# Reading a nanobody interface, one change at a time

The target is the secretion activator protein from Vibrio, possibly one domain of it. The binder is a nanobody, a single antibody domain that usually meets its target through three loops, CDR1, CDR2 and CDR3. Residues are numbered straight along each chain.

Target sequence: MNHYDDFFEIIFDRLMESEFNFNNSPQERKHWTGGAVGRGELKGSKYGISAMSYPDQDIINLTKEQAMEIYYYDFYSPFKDEFSIPQCVMFQFLDSVIEHGIHNSVVFLQNALKVKPDGILGSVTIGAMKDAIPHEFVLHFIAERLDFISNYSSGKIHSQKWQERTSRNVKYAVADLKNI

Starting nanobody: QVQLQESGGGLVQPGGSLRLSCAASGLILSIYYMGWFRQAPGKEREFVAMISRNGYTTDYADSVKGRFTISRDNGKNTVYLQMDSLKPEDTAVYYCAAHIDHDFDWTDPDEYDSWGQGTQVTVSS

The predicted pose of the binder on its target:
């Protein structure tokens, strides 16, 4: 039985456009179940789901449907229901989380909201999101993320794939603002 | 303000048990990796246990493996440390700690973002 809302299905399809193929490069800490190179079992990652974070998951055989369930329960639902991240920015936030982690993505939210960027989704940040003007919030979030990439990600800003992803994400922001 | 609060410490005889709790205000623990650390007088803070955000991954210091159990109840926004077969060398102030991202050295206290004030555990000789 389908227990996802329609918006999450749209978000998940967008996230999977980044082609998260199976990868078990042994020099990557996240591909090991024990959280360090050579510790535990080398199981890799697929669909952005890592052996370190999900050590009991059969990564190589992980289906798109199983990945969708993980994204819903471990990311989308908590951020929507517990942290009140609004629909206008939800896709941009989750896309950022996959690439940059939760801490950095919360800092992008906080800078976009002009609250203390401590990386903690607390009551001040949640309150500011409720008061935010949707188009200003989304566009400032995207800008903060791009500023971070230009300053802290070696070489990524220049890749054709990153430029295409950025362009798609801006177009998705327009679509999400229309659904408000 | 965001604060982690430990409870459940106290005085216990060798071989006894205690259950420590770590609760949060202003912080929803369900997306955090949680750790327990301890500090005996004159020593550095040392790793005791870690539990991943979904609870499937746990790790323990060799000195407590088989005697201590970390667990979490995300519905109650609380993390627990069940301490069995306590020894005098377990005497310390116990701290809970939180870190939001994966792919970190969970045994290193400098990696954790938030800390409680600690609870004293004393195992009498």
């Amino acid at each position: 039985m389908n227990h996802y809302d329609d918006f999450f299905e749209i978000i998940f399809d967008r996230l999977m456009e980044s082609e998260f193929n199976f990868n078990n490069s042994p020099q990557e800490r996240k591909h090991w179940t024990g959280g360090a190179v050579g510790r535990g079992e080398l199981k890799g990652s697929k669909y952005g789901i890592s052996a370190m974070s999900y050590p009991d998951q059969d990564i190589i055989n992980l289906t798109k449907e199983q990945a969708m369930e993980i994204y819903y329960y471990d990311f989308y639902s908590p951020f929507k229901d517990e942290f009140s991240i609004p629909q206008c920015v939800m896709f941009q936030f989750l896309d950022s989380v996959i690439e940059h982690g939760i801490h950095n993505s919360v800092v992008f939210l906080q800078n976009a909201l002009k609250v203390k960027p401590d990386g903690i989704l607390g009551s001040v940040t949640i309150g500011a999101m409720k008061d935010a003007i949707p188009h200003e919030f989304v566009l400032h979030f995207i800008a903060e993320r791009l500023d971070f990439i230009s300053n802290y990600s070696s070489g990524k800003i220049h890749s054709q794939k990153w430029q295409e992803r950025t362009s798609r994400n801006v177009k998705y922001a327009v679509a999400d603002l229309k659904n408000i | 303000q965001v604060q982690l609060q430990e409870s459940g410490g106290g005085l216990v005889q060798p071989g006894g048990s205690l259950r420590l709790s770590c609760a949060a205000s202003g912080l929803i623990l369900s997306i955090y990796y949680m750790g327990w650390f301890r500090q005996a007088p004159g020593k550095e803070r040392e790793f005791v246990a870690m539990i991943s955000r979904n609870g499937y991954t746990t790790d323990y210091a060799d000195s407590v493996k088989g005697r201590f159990t970390i667990s979490r109840d995300n519905g109650k926004n609380t993390v627990y440390l069940q301490m069995d077969s306590l020894k005098p060398e377990d005497t310390a102030v116990y701290y809970c700690a939180a870190h939001i991202d994966h792919d970190f050295d969970w045994t290193d206290p400098d990696e954790y973002d938030s800390w409680g004030q600690g609870t004293q555990v004393t195992v009498s000789s």

How does the starting design sit? The model gives no dependable answer: it finds no docking it trusts, so no contact can be assigned to any residue. What can be read is the sequence. CDR3 is long and rich in acids, with D101, D103, D105, D108, D110 and E111, while CDR1 is mostly greasy and aromatic. The structures and the binding results below all come from calculation; none was measured in a laboratory.

Each mutant is compared with the incumbent, the best design so far. The starting design is the first incumbent.

## 1. I28T, Y32K and D103K

Two changes fall in CDR1: I28 becomes a smaller, polar T, and the aromatic Y32 becomes a charged K. The third, in CDR3, swaps the acid D103 for the base K. None of the old residues has a reliable contact. Does this more polar, more positive mutant gain on the incumbent?

Prediction: the mutant is inferior by the score, and the starting design remains the incumbent. The new residues have no trustworthy placement either, so contacts cannot explain the loss or divide it among the three changes.

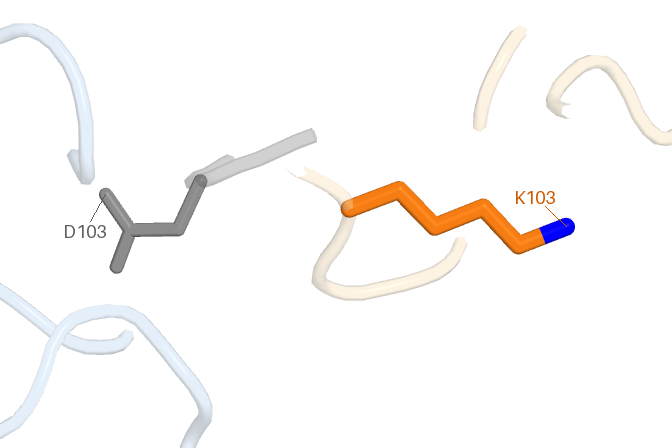
Close-up of D103K, with the old binder laid onto the new pose; the old side chain is gray, the new one orange and target residues blue, though here none is close enough to be drawn. Only one of the repeated predictions is pictured each time, with dashes for its possible hydrogen bonds; the text follows the consensus of the predictions, so the two can differ.

## 2. D103E

The same CDR3 position now keeps its negative charge and gains one carbon of length. D103 has no dependable contact in the incumbent. Can so small a change matter?

Prediction: it is expected to be a stronger binder, and the E103 mutant becomes the incumbent. A usable pose now appears. The backbone of E103 hydrogen-bonds to the target's R29, and its side chain lies against the target's K30 and M52. An acid beside two basic residues is favorable chemistry, and the extra length may help it reach them, though that is an inference.

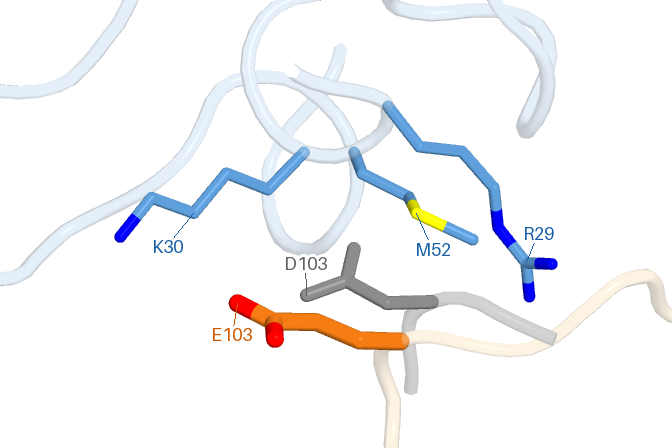
Close-up of D103E with the target's R29, K30 and M52.

## 3. R53S

In CDR2, the binder's long, charged R53 lies against F75, on a helix of the target. The change replaces it with a small S. Is the contact with F75 worth keeping?

Prediction: losing it is predicted to boost binding, and the S53 mutant becomes the incumbent. The binder's S53 has no lasting contact of its own. Elsewhere, the side chain of the binder's Y33 now hydrogen-bonds to the backbone of the target's S53, and the binder's H102 settles against F75. Perhaps the smaller residue leaves room for H102 there.

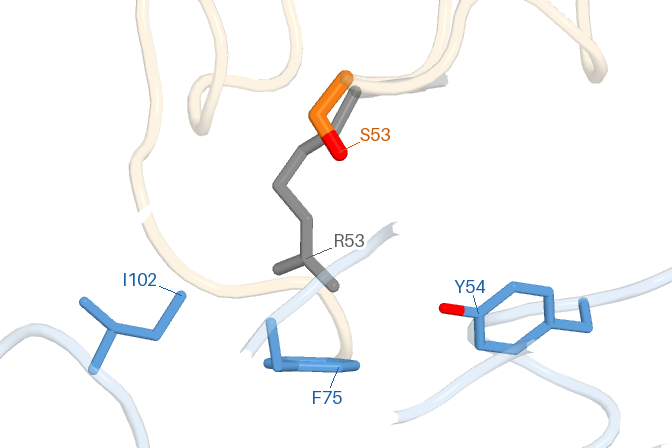
Close-up of R53S with the target's Y54, F75 and I102.

## 4. H102T

H102, in CDR3, rests on the target's S53 and F75. T is smaller and has no ring, but it is still polar. Is that enough to hold the spot?

Prediction: predicted affinity is much lower, and the incumbent stays. The model no longer finds a docking it trusts, so T102 has no contacts to report. A likely reason is size: T offers less surface to lay across S53 and F75.

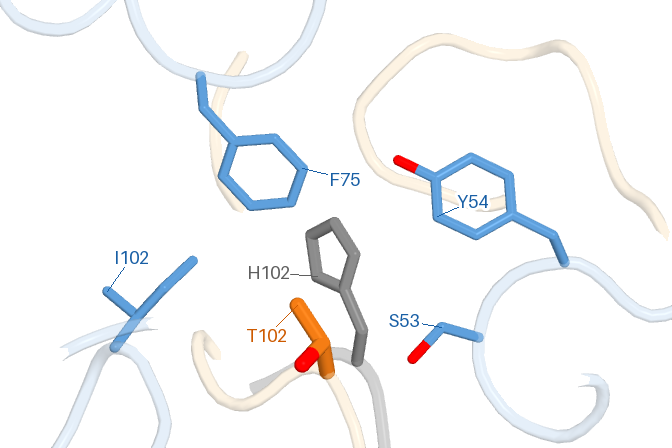
Close-up of H102T with the target's S53, Y54, F75 and I102.

## 5. H102N, E103D, T107S and D108N

All four changes are in CDR3, and all are conservative. H102 sits on the target's S53 and F75. E103 touches K30 and M52 and hydrogen-bonds to S50. T107 only grazes R39, and D108 has no steady partner. Do four mild changes add up to a mild effect?

Prediction: far from it; the mutant is expected to be a much weaker binder, and the incumbent is kept. Every one of the four contacts becomes unreadable as the pose dissolves. N102 and D103 are both shorter than what they replace, so lost reach is a fair suspicion, but this mutant cannot say which change does the harm.

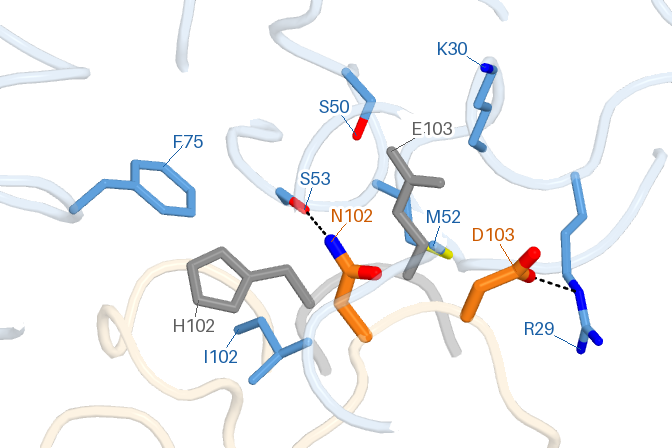
Close-up of E103D and H102N with the target's R29, K30, S50, M52, S53, F75 and I102.

## 6. L27I, I100S and D105E

L27, in CDR1, brushes the target's I120. I100, in CDR3, lies against I102 and H103 on a target helix. D105, also in CDR3, forms a salt bridge with R39. The changes reshape the first, make the second small and polar, and lengthen the third while keeping its charge. Can the interface absorb all three?

Prediction: by the score this mutant is greatly inferior, and the incumbent holds. No reliable pose survives. Swapping greasy I100 for S probably gives up favorable contact with I102, but the three changes came together and their shares stay unknown.

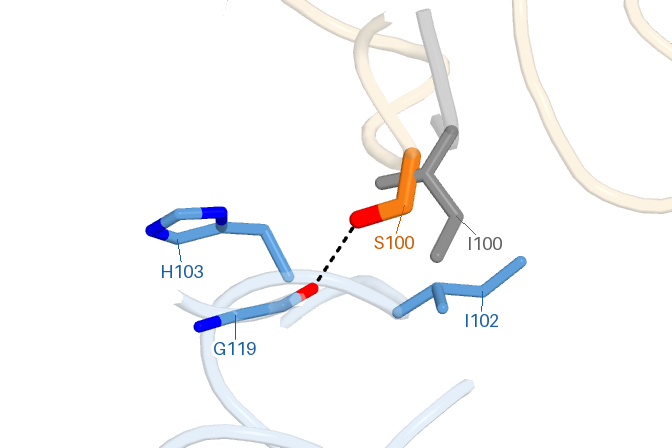
Close-up of I100S with the target's I102, H103 and G119.

## 7. G26F, Y32G, N54S and D105I

In CDR1, G26 lightly touches the target's I120 and G122, and Y32 skims G119, I120 and L121. In CDR2, N54 lies against D74 and hydrogen-bonds to it. In CDR3, D105 pairs with R39. The changes add a ring at 26, remove one at 32, trim 54 and take the charge from 105. Does the trade pay?

Prediction: the four changes together are predicted to diminish binding severely, and the incumbent is unchanged. None of the new residues can be placed with confidence. I105 cannot form a salt bridge with R39, which plausibly contributes, but the result belongs to the whole set.

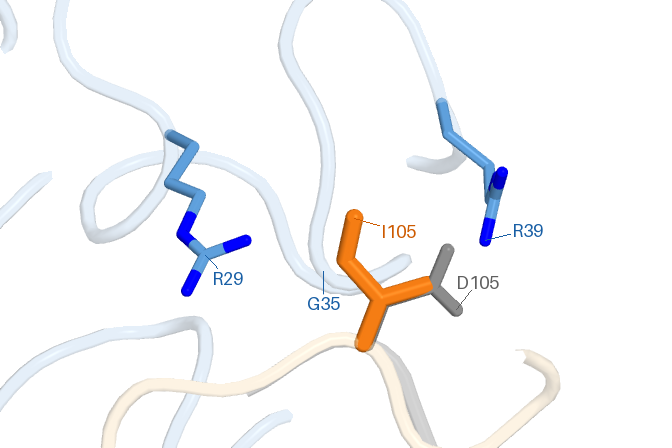
Close-up of D105I, the variant laid onto the earlier design's pose, with the target's R29, G35 and R39.

## 8. D101F

The binder's D101, in CDR3, lies against the target's G101 and I102, and its side chain hydrogen-bonds to the backbone of I102 and H103. F brings a large greasy ring instead. Would more greasy surface beside I102 be an advantage?

Prediction: no; predicted affinity is much lower, and the incumbent remains. The pose is lost along with both hydrogen bonds. The simplest inference is that F, whose side chain cannot hydrogen-bond, is no substitute for an acid facing exposed backbone.

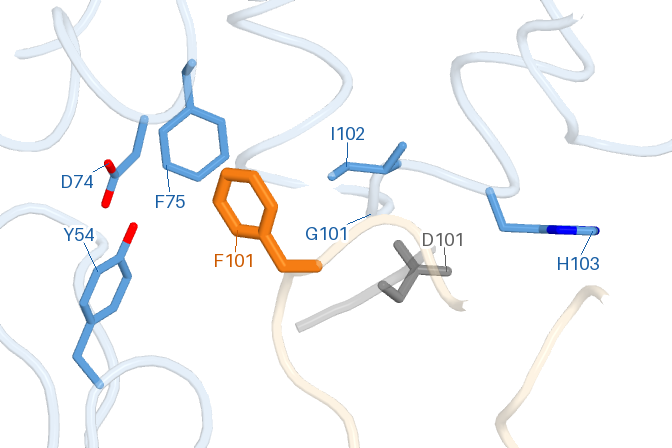
Close-up of D101F with the target's Y54, D74, F75, G101, I102 and H103.

## 9. E103D

Here one change from the set of four in trial 5 is made alone. E103 touches the target's K30 and M52 and hydrogen-bonds to S50. D keeps the charge and loses one carbon. Is charge sufficient?

Prediction: it is not, for the mutant is expected to be a far weaker binder, and the incumbent stays in place. D103 has no dependable contacts. Because the charge is the same, length is the likely issue. This one change is enough to cause a large loss, though the other three in trial 5 remain unjudged.

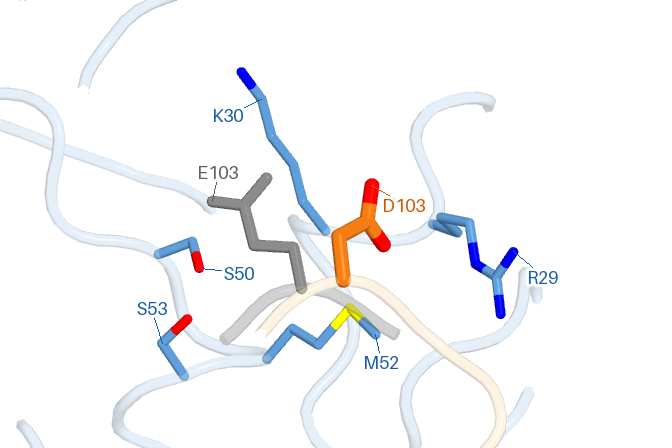
Close-up of E103D with the target's R29, K30, S50, M52 and S53.

## 10. I100S

This change appeared in trial 6 with two others and now stands alone. I100 lies against the target's I102 and H103. Does the interface need a greasy residue here?

Prediction: it seems to, since the S100 mutant is inferior by a wide margin on the score and the incumbent survives. Again no trusted pose remains. S is smaller and more polar than I, so it probably makes a poor partner for I102.

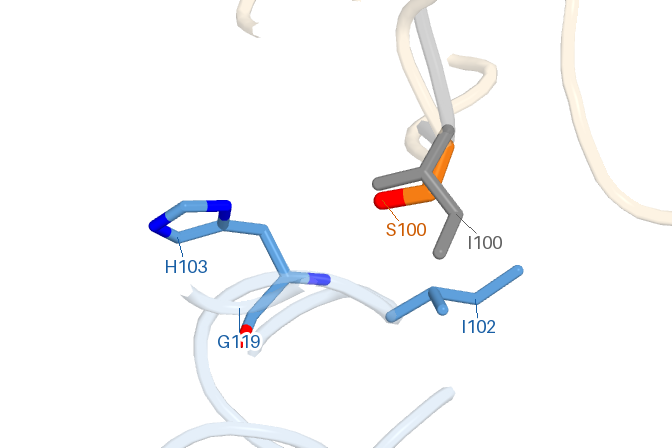
Close-up of I100S with the target's I102, H103 and G119.

## 11. H102I

T was too little at position 102. I has more bulk but no polar group, and the spot to fill is still the one beside the target's S53 and F75. Does greasy bulk do the job?

Prediction: this change, too, is predicted to diminish binding greatly, and the incumbent is retained. I102 has no reliable placement. Since I is not a small residue, the likely lack is polarity, or a flatter shape, next to S53.

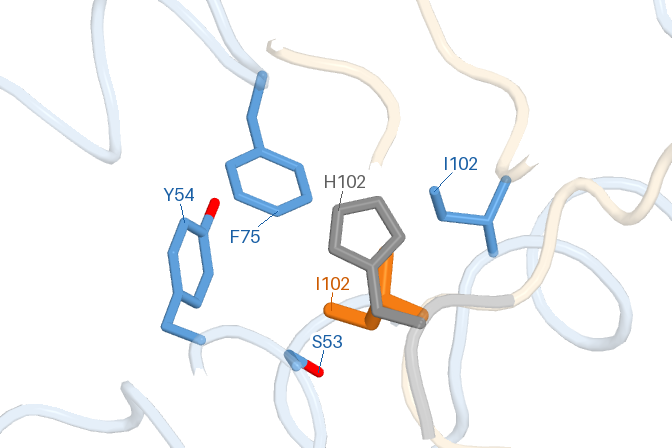
Close-up of H102I with the target's S53, Y54, F75 and I102.

## 12. N54W

N54, in CDR2, lies against the target's D74 and hydrogen-bonds to it. W is far larger and mostly aromatic. Can a big ring earn more than a small polar group?

Prediction: predicted affinity drops a long way, so the incumbent is not replaced. The contact with D74 disappears with the pose. A bulky, rigid side chain may simply not fit where a small one did.

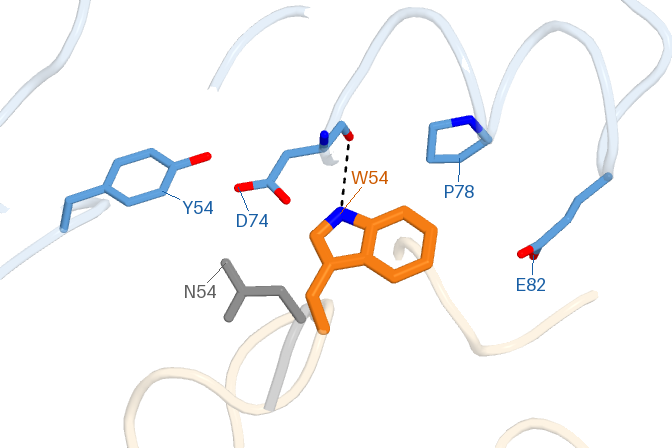
Close-up of N54W with the target's Y54, D74, P78 and E82.

## 13. Y33K, S53R and H102Q

In CDR1, the side chain of Y33 hydrogen-bonds to the backbone of the target's S53. In CDR2, the binder's own S53 touches nothing steadily, and the change restores the original R. In CDR3, H102 rests on the target's S53 and F75, and Q offers length and polarity without a ring. Is this mutant a step back?

Prediction: it is superior by the score and becomes the incumbent. K33 only skims the target's M52 and S53. The side chain of R53 hydrogen-bonds to the backbone of D74, instead of lying on F75 as it did before. Q102 keeps its place against S53. Two added positive charges near acidic D74 may help, but the gain belongs to all three changes.

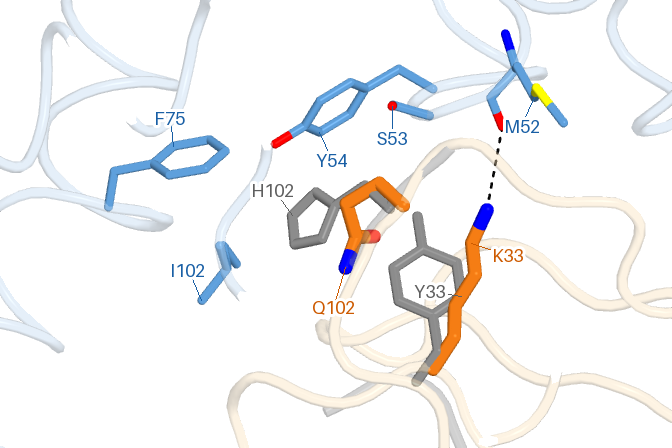
Close-up of H102Q and Y33K with the target's M52, S53, Y54, F75 and I102.

## 14. I28T, N54R, Y56E and D108N

I28, in CDR1, lies against F83 on a target helix. In CDR2, N54 now only grazes the target's Y54 and D74, and Y56 grazes D56. D108, in CDR3, has no steady contact. Two of these changes, I28T and D108N, have each appeared in a losing set. How do they fare in this company?

Prediction: the combination is expected to be a stronger binder, and it becomes the incumbent. T28 still lies against F83, and N108 still touches nothing steadily. R54 forms a salt bridge with D74, an attraction of opposite charges that is the most plausible source of the gain. E56 sits near D74 with the same charge, which should not help. No single change can be credited.

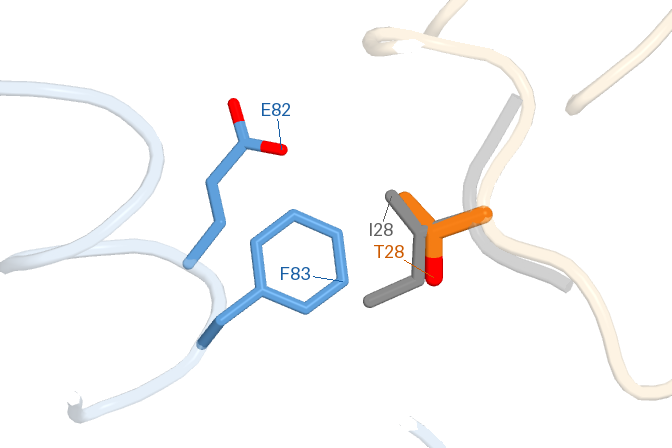
Close-up of I28T with the target's E82 and F83.

## 15. F104L

F104, in CDR3, makes only light contact with the target's R29, G35 and M52. L is greasy too, but smaller and without a ring. Is so light a touch dispensable?

Prediction: the L104 mutant is expected to bind much more weakly, and the incumbent stands. L104 still grazes R29 and M52 and loses only G35. Such a small difference in contacts does not explain so large a drop.

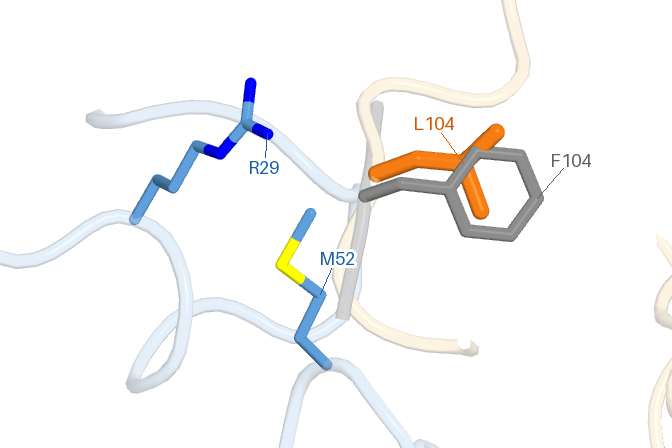
Close-up of F104L with the target's R29 and M52.

## 16. H99N

H99, at the start of CDR3, has no steady contact with the target. N is smaller and still polar. Does anything change?

Prediction: almost nothing; the two designs are level by the score, and the incumbent is kept without this change. N99 has no steady contact either, which fits the result.

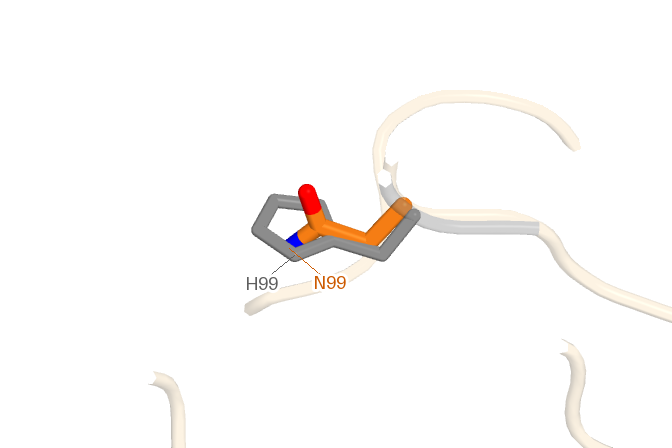
Close-up of H99N, where no target residue is close enough to be drawn.

## 17. T107V

T107, in CDR3, now hydrogen-bonds to the target's R39. V is close in size but cannot form that bond through its side chain. What is the bond worth?

Prediction: very little, as predicted affinity is about equal and the incumbent again continues unchanged. V107 merely grazes R39. Perhaps the bond matters little because D105 already holds R39 by a salt bridge.

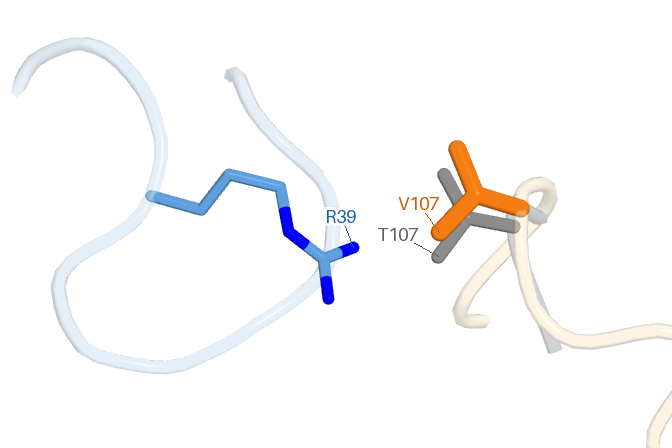
Close-up of T107V with the target's R39.

## 18. I31F, F104M and D105T

I31, in CDR1, lies against the target's F79 and F83. F104 touches R29, G35 and M52 lightly. D105 rests on G35 and forms a salt bridge with R39. The changes enlarge the first, remove a ring from the second and take the charge from the third. Can the added ring compensate?

Prediction: the set is predicted to diminish binding heavily, and the incumbent keeps its place. No dependable pose remains. T105 cannot pair with R39 by charge, a likely part of the loss, but the three effects cannot be separated.

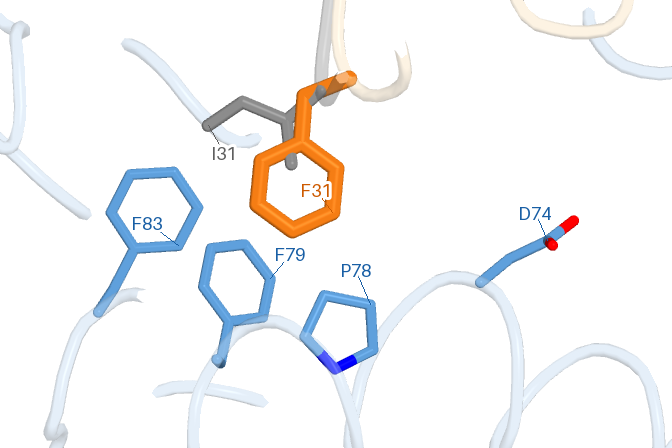
Close-up of I31F with the target's D74, P78, F79 and F83.

## The best design

The overall best is the mutant from trial 14. It differs from the start by I28T, Y33K, N54R, Y56E, H102Q, D103E and D108N, and is expected to be a much stronger binder than the start. Its modelled interface is held with moderate confidence.

Final nanobody: QVQLQESGGGLVQPGGSLRLSCAASGLTLSIYKMGWFRQAPGKEREFVAMISRRGETTDYADSVKGRFTISRDNGKNTVYLQMDSLKPEDTAVYYCAAHIDQEFDWTNPDEYDSWGQGTQVTVSS

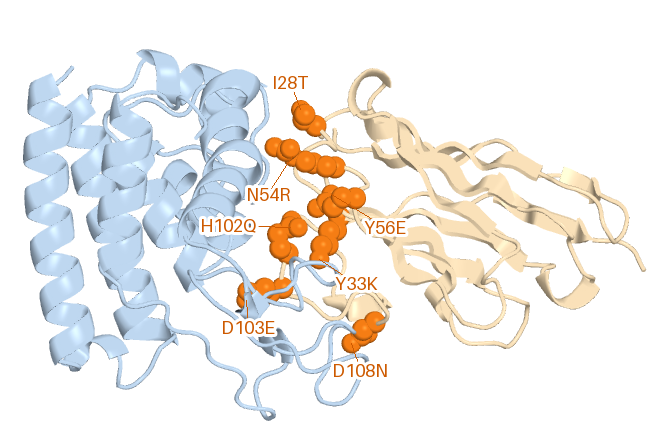
The whole final complex, with the target pale blue, the binder pale orange, and the side chains that differ from the start as orange spheres.

## What this target wants from a binder

The predictions favor a binder whose CDR3 carries most of the interface. Position 103 wants E, long enough to reach K30 and S50; D alone costs a great deal. Position 100 wants a greasy residue such as I against I102 and H103, and position 101 wants D, bonded to the backbone there. Position 102 accepts H or Q, while T and I each fail alone, which favors a polar side chain of some length. F104 should stay, even though its contacts do not show why. D105 is best kept for its salt bridge with R39, but it was only ever changed in company.

CDR2 faces D74. R54 suits that acid, whereas W at 54 is a poor choice. Position 53 depends on its surroundings, since both S and R appear in improved designs. E56, near D74 with the same charge, deserves a separate test.

CDR1 lies along the helix carrying F79 and F83, where I31 offers greasy contact and T28 is tolerated. Positions 99 and 107 look forgiving. Above all, avoid shortening E103, putting a bulky ring at 54 or 101, or making position 100 polar.